Side-chain replacements in an antibody modelled against an SMI1/KNR4 family protein

The target, an SMI1/KNR4 family protein from Actinomycetes: MVAGGEGAGESAGVGGPPRPVGELLEQDPRAAVELFAECELLRAEAAEAGVVLDDSPESLEALDQLLPRWRSDPELLDHLGNDAGFYLGTVVARTVPGAVWRLGGDGTPVVLLPSGRELAVVEDGLSWAESGAPELSQVYGEVSEG

The starting antibody Fv: VH: QVQLQESGPGLVKPSETLSLTCTVSGFLIRRYSLYWVRQAPGKGLEWLGVIGKSGRTSYNTPFTSRLTISVDTSKNQFSLKLSSVTAADTAVYYCARSDRYALDHWGQGTLVTVSS VL: EIVLTQSPDFQSVTPKEKVTITCRASQSISSKLHWYQQKPDQSPKLLIKHASTLVSGIPSRFSGSGSGTDFTLTINSLEAEDAATYYCQQYENMPRTFGQGTKLEIK

Predicted structure:
């Protein structure tokens, strides 16, 4: 017997059991967007380091600068990568005109850009936590036309 | 039911590598951070290291050059290798599951003696 | 590295007594501290997580308190089965560290 939930489905930034976040995004898009923006662990850890995450593009640079202090703790990084992806998506959706959340082909939330490009922000956040690349501010600069 | 069980040789010669395996059941190891902790006879608990869900590790400072923790997800096992052992490495070795930083389930422990 | 210093190292106690064990951190760890119980020849067992949250299945006579640098584990009305060694553990930083332990024995 396998105990526990799936890591992708348990989600810090997405409430509740591993039931697909896609159901919430389809049933109540506003509630889903608010849930994605919560990022409680990331905001708390940033605040401990003296950085307030205000959903601005500048806060993405601040996160990039904080990452090295967190990289020594694998347990912390496992939780922060998912939150960072949702945070990046929240900043893009709020500041890039026409950008909206939707479900990607694998059921993972993406940010659809006005160009039609799907930005895989959760993947970006997980990769950012893993290796430091891509920087969150770099992704933002590229999709906001710098 | 969540269970963890350490296995490996109980006797290791000085300068050799101590190698232990933790076999788990009742959960998928990819879903949790996984710890090794040891306790020398009559002494307290000593944290050795952790491997996170992504495979990234962190080791206690005295062990950074000698310790390797690894995971085999296909066997639902994780392991410890400690090279260049001395008598000071004689201890009961525990594996444990970390859920949100708390070690909520522990193996029963295995005594490893380092002796000629 | 964060050093956790427990007090006392050892205490001989009488059943029904209230017992207090302290853990002092060398720097602030917020409430990022757990308490474990280890009975003779057994594996450690999680008692209290996040400084004050009692783990399901643990008797209510156990409680934890504190934040910052000073933490307390309290056993109200000690029972004979509580004879064990108690460890605090911080998770604020890597490396994780344990206190040196507090051994309780029954008189």
């Amino acid at each position: 017997m396998v105990a526990g939930g799936e890591g992708a489905g348990e989600s810090a930034g997405v409430g509740g059991p591993p039931r697909p976040v896609g159901e919430l995004l389809e049933q109540d898009p506003r509630a889903a967007v608010e849930l994605f923006a919560e990022c409680e662990l990331l905001r708390a850890e940033a605040a401990e380091a003296g950085v307030v995450l205000d959903d601005s593009p500048e806060s993405l640079e601040a996160l990039d600068q904080l990452l090295p202090r967190w990289r020594s703790d694998p347990e912390l990084l496992d939780h922060l990568g998912n939150d960072a992806g949702f945070y990046l998506g929240t900043v893009v959706a709020r500041t890039v005109p026409g950008a909206v959340w939707r479900l990607g082909g694998d059921g993972t939330p993406v940010v659809l850009l006005p160009s039609g490009r799907e930005l895989a922000v959760v993947e970006d956040g997980l990769s950012w936590a893993e290796s430091g690349a891509p920087e969150l501010s770099q992704v933002y600069g590229e999709v906001s036309e710098g | 039911q969540v269970q963890l069980q350490e296995s490996g040789p109980g006797l290791v010669k000085p300068s050799e590598t101590l190698s232990l395996t933790c076999t788990v059941s009742g959960f998928l190891i990819r879903r949790y951070s996984l710890y090794w902790v040891r306790q020398a006879p009559g002494k307290g608990l000593e944290w050795l290291g952790v491997i996170g869900k992504s495979g990234r590790t962190s080791y206690n400072t005295p062990f950074t050059s000698r310790l390797t923790i690894s995971v085999d997800t296909s066997k639902n096992q994780f392991s410890l290798k400690l090279s260049s052992v001395t008598a000071a490495d004689t201890a009961v070795y525990y594996c444990a599951r970390s859920d949100r930083y708390a070690l909520d389930h522990w193996g029963q422990g295995t005594l490893v003696t380092v002796s000629s | 590295e964060i050093v956790l210093t427990q007090s006392p190292d050892f205490q001989s106690v009488t059943p029904k007594e209230k017992v207090t064990i302290t853990c002092r951190a060398s720097q602030s760890i917020s409430s990022k501290l757990h308490w474990y119980q280890q009975k003779p020849d057994q594996s450690p067992k999680l008692l209290i997580k996040h400084a004050s949250t009692l783990v399901s299945g643990i008797p209510s006579r156990f409680s934890g308190s504190g934040s910052g640098t000073d933490f307390t584990l309290t056993i109200n009305s000690l029972e004979a089965e509580d004879a064990a060694t108690y460890y605090c553990q911080q998770y604020e930083n890597m490396p994780r560290t344990f206190g040196q332990g507090t051994k309780l024995e029954i008189k």

The site is strongly acidic. It centres on the target's helical stretch from Pro74 to His79, which presents Glu75 and Asp78, and takes in target Ser72, Asp73, Glu45, Glu48 and Glu130. Residues are numbered sequentially along each chain, not by an antibody scheme.

All structures and outcomes here are computed, and none has experimental confirmation. Each design is built on and compared with the incumbent, the best design so far.

1. Q: Heavy-chain Gly26 has no stable contact, Ser33 rests against target Glu75, and Gly52 grazes target Pro74 and Asp78. Do G26A, S33T and G52L together raise, lower or preserve predicted binding? A: They lower it greatly, and the start remains the incumbent. No reliable pose emerges. Leucine may crowd the target helix, but the replacements cannot be judged separately.

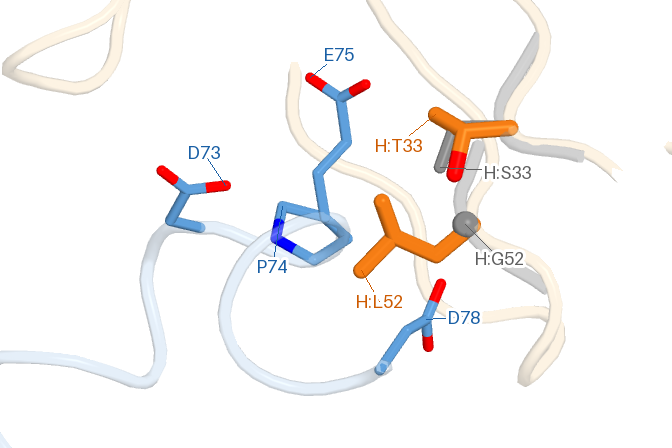
Heavy-chain S33T and G52L are overlaid on the incumbent's pose near target Asp73, Pro74, Glu75 and Asp78, with old side chains gray, new ones orange and target residues blue. Each close-up shows one of several predicted models, with close polar atoms joined by dashes; the text goes by what most predictions agree on, which may be fewer bonds.

2. Q: Heavy-chain Ser98, in CDR-H3, hydrogen-bonds to target Glu75. What does S98K do to binding? A: It severely impairs predicted binding, and the antibody's placement becomes uncertain. Lysine complements glutamate in charge, but it is probably too long for a spot where a small hydroxyl already reaches.

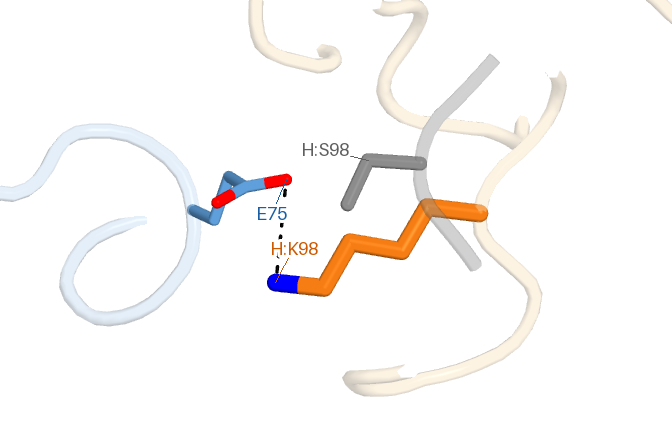
Heavy-chain S98K is shown with target Glu75.

3. Q: Heavy-chain Tyr35 hydrogen-bonds to target Glu75, Lys53 meets target Asp78 through packing and a backbone hydrogen bond, and Ser54 hydrogen-bonds to target Glu130. Would you keep or drop a design with Y35H, K53F and S54L? A: Drop it; predicted binding suffers. Losing two hydroxyl groups could explain this, though there is no dependable pose to check.

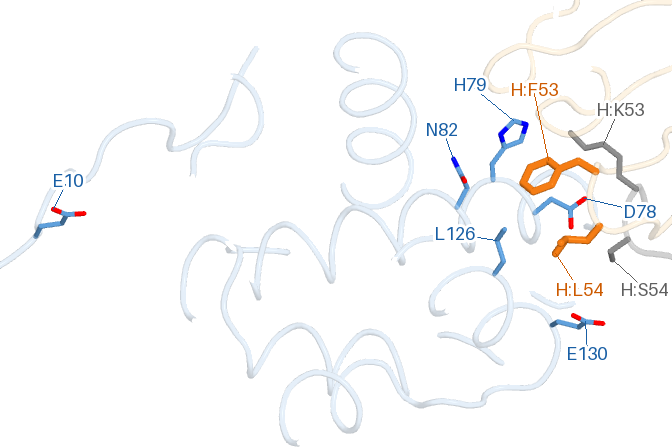
Heavy-chain K53F and S54L appear with target Asp78, His79, Leu126 and Glu130.

4. Q: Heavy-chain Leu28, in CDR-H1, makes no consistent contact with the target. Is binding gained or reduced with L28I? A: Neither; the prediction is about the same, so the incumbent stays. Isoleucine finds no lasting partner either, and exchanging similar hydrophobic side chains presumably disturbs little.

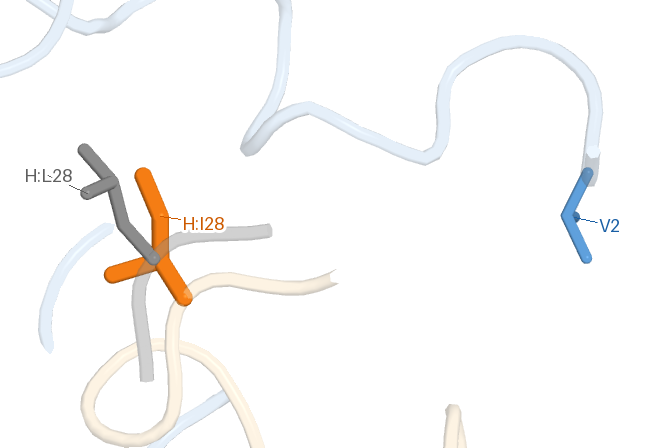
Heavy-chain L28I is drawn with target Val2.

5. Q: Heavy-chain Ser58, in CDR-H2, hydrogen-bonds to the backbone of target Ser72 and lies against target Pro74. How would binding shift with S58L? A: It is expected to weaken. The pose is uncertain, but leucine's side chain cannot make that hydrogen bond, and its bulk may fit poorly so near the target backbone.

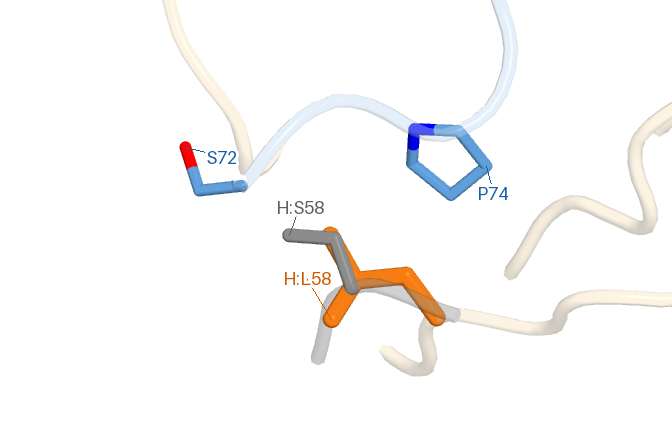
Heavy-chain S58L appears with target Ser72 and Pro74.

6. Q: Heavy-chain Gly52, in CDR-H2, only brushes target Pro74 and Asp78. Is G52M enhancing, neutral or detrimental for predicted affinity? A: Strongly detrimental, with no trustworthy pose. This single replacement suggests that a long side chain has too little room here, which also fits design 1.

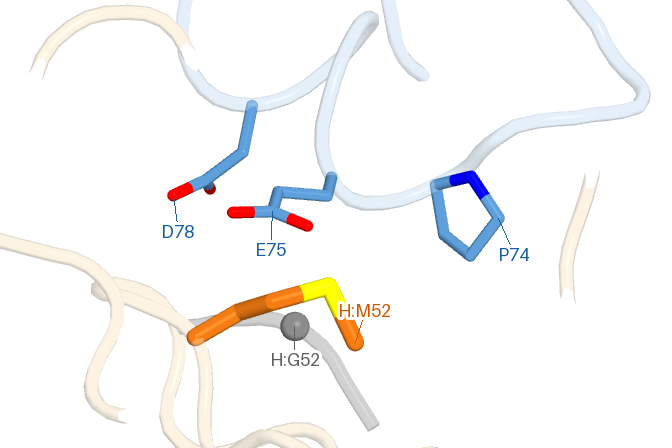
Heavy-chain G52M is shown with target Pro74, Glu75 and Asp78.

7. Q: Heavy-chain Phe27, in CDR-H1, has no regular partner on the target. Does F27R raise, lower or preserve predicted binding? A: It lowers it and leaves the pose in doubt. Target contacts do not explain this; perhaps the aromatic ring supports the shape of its own loop.

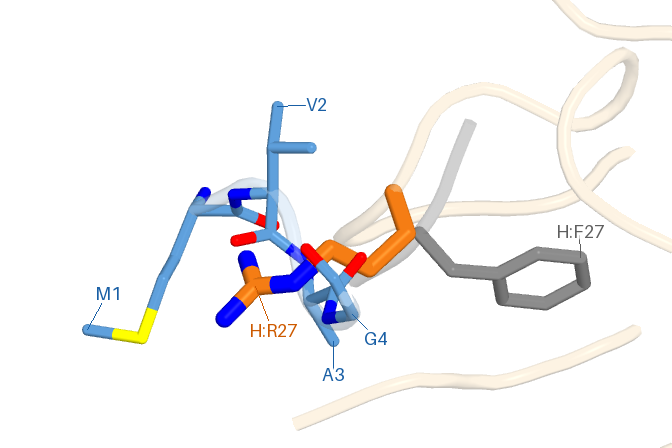
Heavy-chain F27R is overlaid on the incumbent's pose, with target Met1 through Gly4.

8. Q: Heavy-chain Tyr32 lacks a stable contact, while Tyr35 bonds to target Glu75. Heavy-chain Arg56 lies against target Pro74 and Leu77, hydrogen-bonds to the target's Glu130 backbone, and sits near the like charge of target Arg71. What do Y32M, Y35R and R56Y do to binding? A: They sharply impair modelled binding. Two interface residues change at once and no clear pose results, so the cost cannot be apportioned.

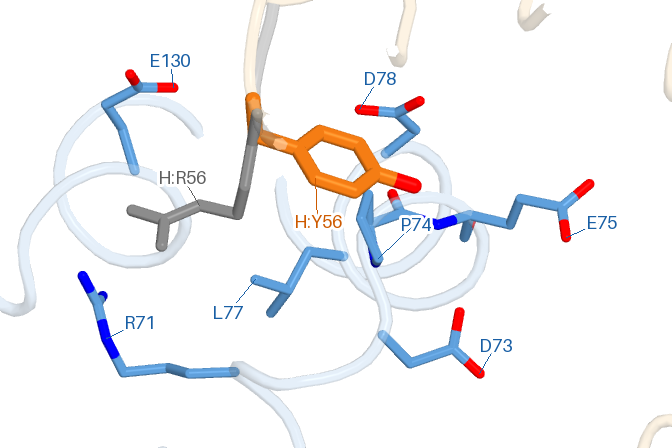
Heavy-chain R56Y is overlaid on the incumbent's pose near target Arg71, Pro74, Leu77 and Glu130.

9. Q: Heavy-chain Ser54 offers a hydrogen bond to target Glu130. Would you keep or drop S54D? A: Drop it; computed binding declines. The pose is unreliable, but replacing a hydrogen-bond donor with a negative charge near target Glu130 and Asp78 probably brings repulsion.

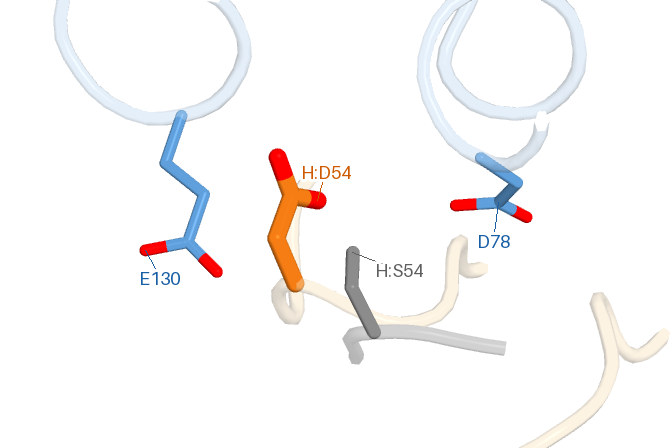
Heavy-chain S54D is drawn with target Asp78 and Glu130.

10. Q: Heavy-chain Val50 sits against target Pro74 and Glu75, whereas heavy-chain Gly52 hardly reaches the target and Gly26 holds no contact. Is binding gained or reduced with G26I, V50N and G52Y? A: Greatly reduced in the prediction, which settles on no convincing pose. Crowding at position 52 would agree with design 6, though the other replacements may contribute.

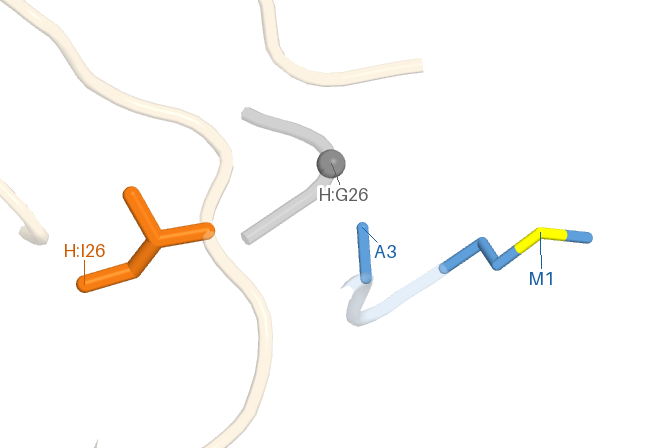
Heavy-chain G26I is overlaid on the incumbent's pose, with target Met1 and Ala3.

11. Q: Heavy-chain Arg56 touches target Pro74, Leu77 and Glu130, close to the target's positive Arg71. How would binding shift with R56Y alone? A: It is predicted to weaken greatly. With no reliable pose, we can only infer that arginine's reach, hydrogen bonding and charge on this acidic surface outweigh one like-charged neighbour.

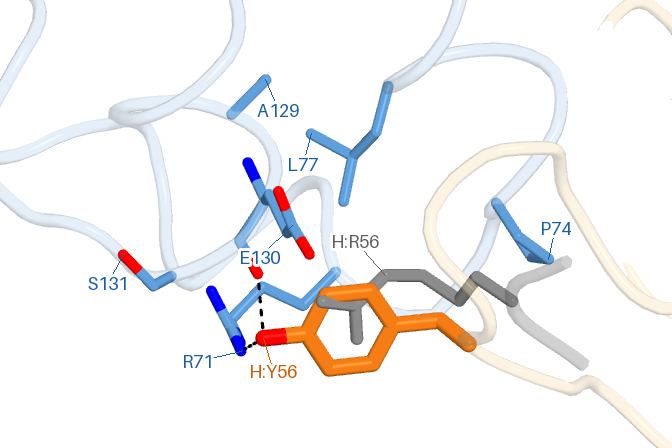
Heavy-chain R56Y appears with target Arg71, Pro74, Leu77 and Glu130.

12. Q: Heavy-chain Gly52 skims target Pro74 and Asp78, Lys53 contacts target Asp78, and Tyr101 leans on target Glu75 and His79. Are G52A, K53F and Y101L together enhancing, neutral or detrimental for predicted affinity? A: Strongly enhancing, and this design becomes the incumbent. In a shifted pose, heavy-chain Ala52 presses against target Asp78. Heavy-chain Phe53 keeps the backbone bond to that aspartate and adds packing with target His79 and Leu126, while heavy-chain Leu101 meets target Leu41, Glu75 and Leu76. Heavy-chain Ser54 switches from target Glu130 to Asp78, which also gains a salt bridge from heavy-chain Arg56. A methyl group apparently fits where longer side chains do not, and the added nonpolar packing plausibly helps, but no single replacement can claim the gain.

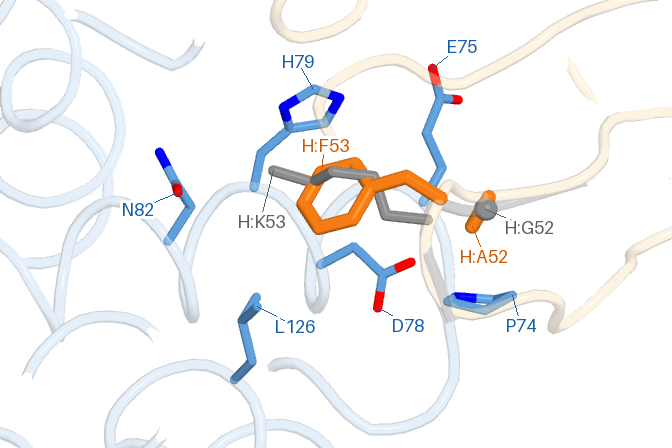
Heavy-chain K53F and G52A are shown in superimposed structures near target Asp78, His79 and Leu126.

13. Q: In this incumbent, heavy-chain Arg31 of CDR-H1 hydrogen-bonds to target Asn82. Does R31Y raise, lower or preserve predicted binding? A: It raises it, and the replacement is carried forward. Tyrosine lies along target Val2, Ala3, Gly4 and Glu6, hydrogen-bonding to the backbones of Ala3 and Gly4. The pose moves: heavy-chain Tyr32 bonds to target Glu10 and heavy-chain Arg100 pairs with target Asp83, while heavy-chain Val50 and Ala52 lose packing. Engaging the target's N-terminus probably outweighs those losses.

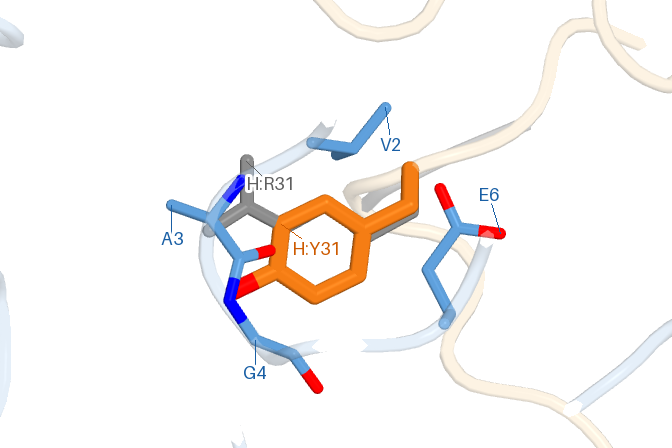
Heavy-chain R31Y is shown in superimposed structures with target Val2, Ala3, Gly4 and Glu6.

14. Q: Heavy-chain Arg100 forms a salt bridge with target Asp83, heavy-chain Leu101 touches target Glu75 and Leu76, and light-chain Met94 rests on target Asp73. What do heavy-chain R100V and L101V, with light-chain M94K, do to binding? A: They greatly impair predicted binding. In an altered pose, heavy-chain Val100 touches target Leu41, heavy-chain Val101 retains only target Glu75, and light-chain Lys94 contacts target Asp73 and bonds to the target's Ser72 backbone. Heavy-chain Tyr31 also loses some contacts. The new interactions seem not to repay the lost salt bridge and packing.

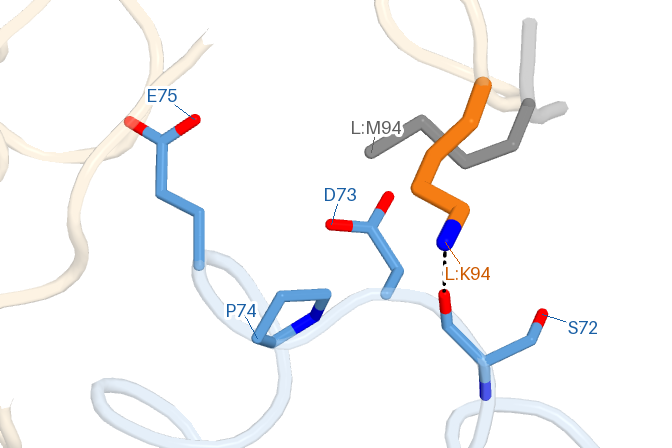
Light-chain M94K appears with target Ser72 through Glu75.

15. Q: Heavy-chain Ser33 touches target Glu75, Phe53 covers target Asp78 and His79, and Arg56 now forms salt bridges with target Asp78 and Glu130. Would you keep or drop S33N, F53H and R56G together? A: Drop them; predicted binding suffers heavily. Asparagine still touches target Glu75, but histidine keeps only the backbone bond, and glycine forfeits the salt bridges. The pose shifts, costing heavy-chain Tyr31 and Tyr32 contacts too. The losses in CDR-H2 are a likely cause, though none is isolated.

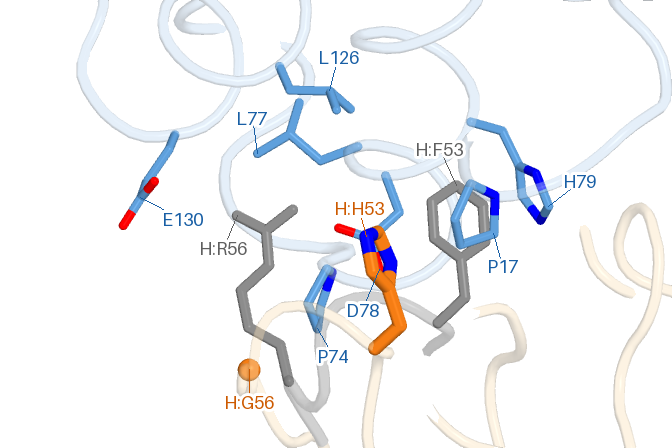
Heavy-chain F53H and R56G are drawn with target Pro74, Asp78, His79 and Glu130.

16. Q: Heavy-chain Val50 now just grazes target Glu75, heavy-chain Arg100 pairs with target Asp83, and light-chain Lys32 bridges target Glu45 and Glu48. Is binding gained or reduced with heavy-chain V50K and R100S plus light-chain K32N? A: Predicted binding is much reduced, and the incumbent stays. No credible pose forms. Removing two positive partners of target acids is probably costly, and the new lysine may lack room.

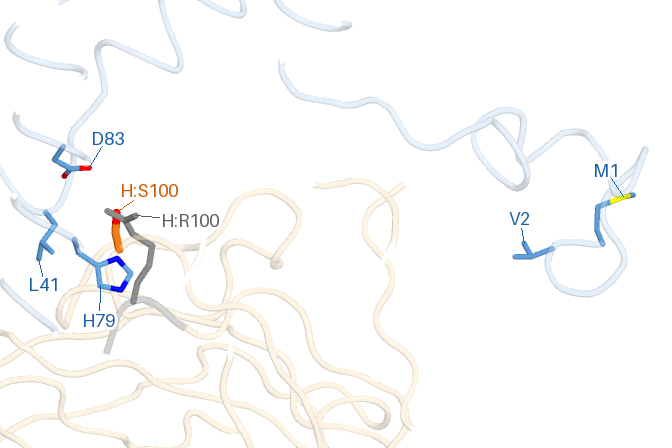
Heavy-chain R100S is shown with target Leu41, His79 and Asp83.

The best overall is design 13, which carries heavy-chain R31Y, G52A, K53F and Y101L. Its interface is confidently modelled, and it is predicted to bind far better than the start.

Its sequence: VH: QVQLQESGPGLVKPSETLSLTCTVSGFLIRYYSLYWVRQAPGKGLEWLGVIAFSGRTSYNTPFTSRLTISVDTSKNQFSLKLSSVTAADTAVYYCARSDRLALDHWGQGTLVTVSS VL: EIVLTQSPDFQSVTPKEKVTITCRASQSISSKLHWYQQKPDQSPKLLIKHASTLVSGIPSRFSGSGSGTDFTLTINSLEAEDAATYYCQQYENMPRTFGQGTKLEIK

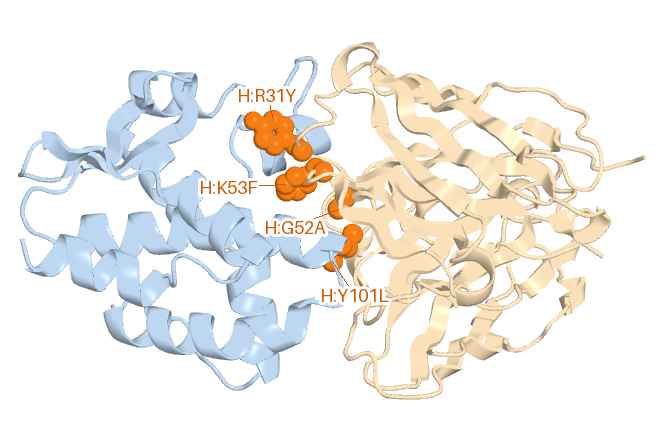
The whole final complex shows the target in pale blue, the antibody in pale orange, and side chains that differ from the start as orange spheres.

What does this target want from a binder? The predictions favor hydrogen-bond donors and well-placed positive charges facing its acids. Heavy-chain Tyr35 and Ser98 and light-chain Arg96 surround target Glu75, and heavy-chain Ser54 and Arg56 hold target Asp78. Heavy-chain Arg97 and Arg100 pair with target Glu10 and Asp83 respectively, and light-chain Lys32 with target Glu45 and Glu48. For packing, the predictions favor heavy-chain Tyr31 against the target's N-terminus and, as a set, a small alanine at heavy-chain position 52, an aromatic phenylalanine at 53 and an aliphatic leucine at 101.

On the heavy chain, they disfavor long side chains at 52, aspartate at 54, losing the arginine at 56, and leucine at 58. Positive charge alone is not enough, since heavy-chain Lys98 and Arg27 each lower predicted binding even against this acidic target.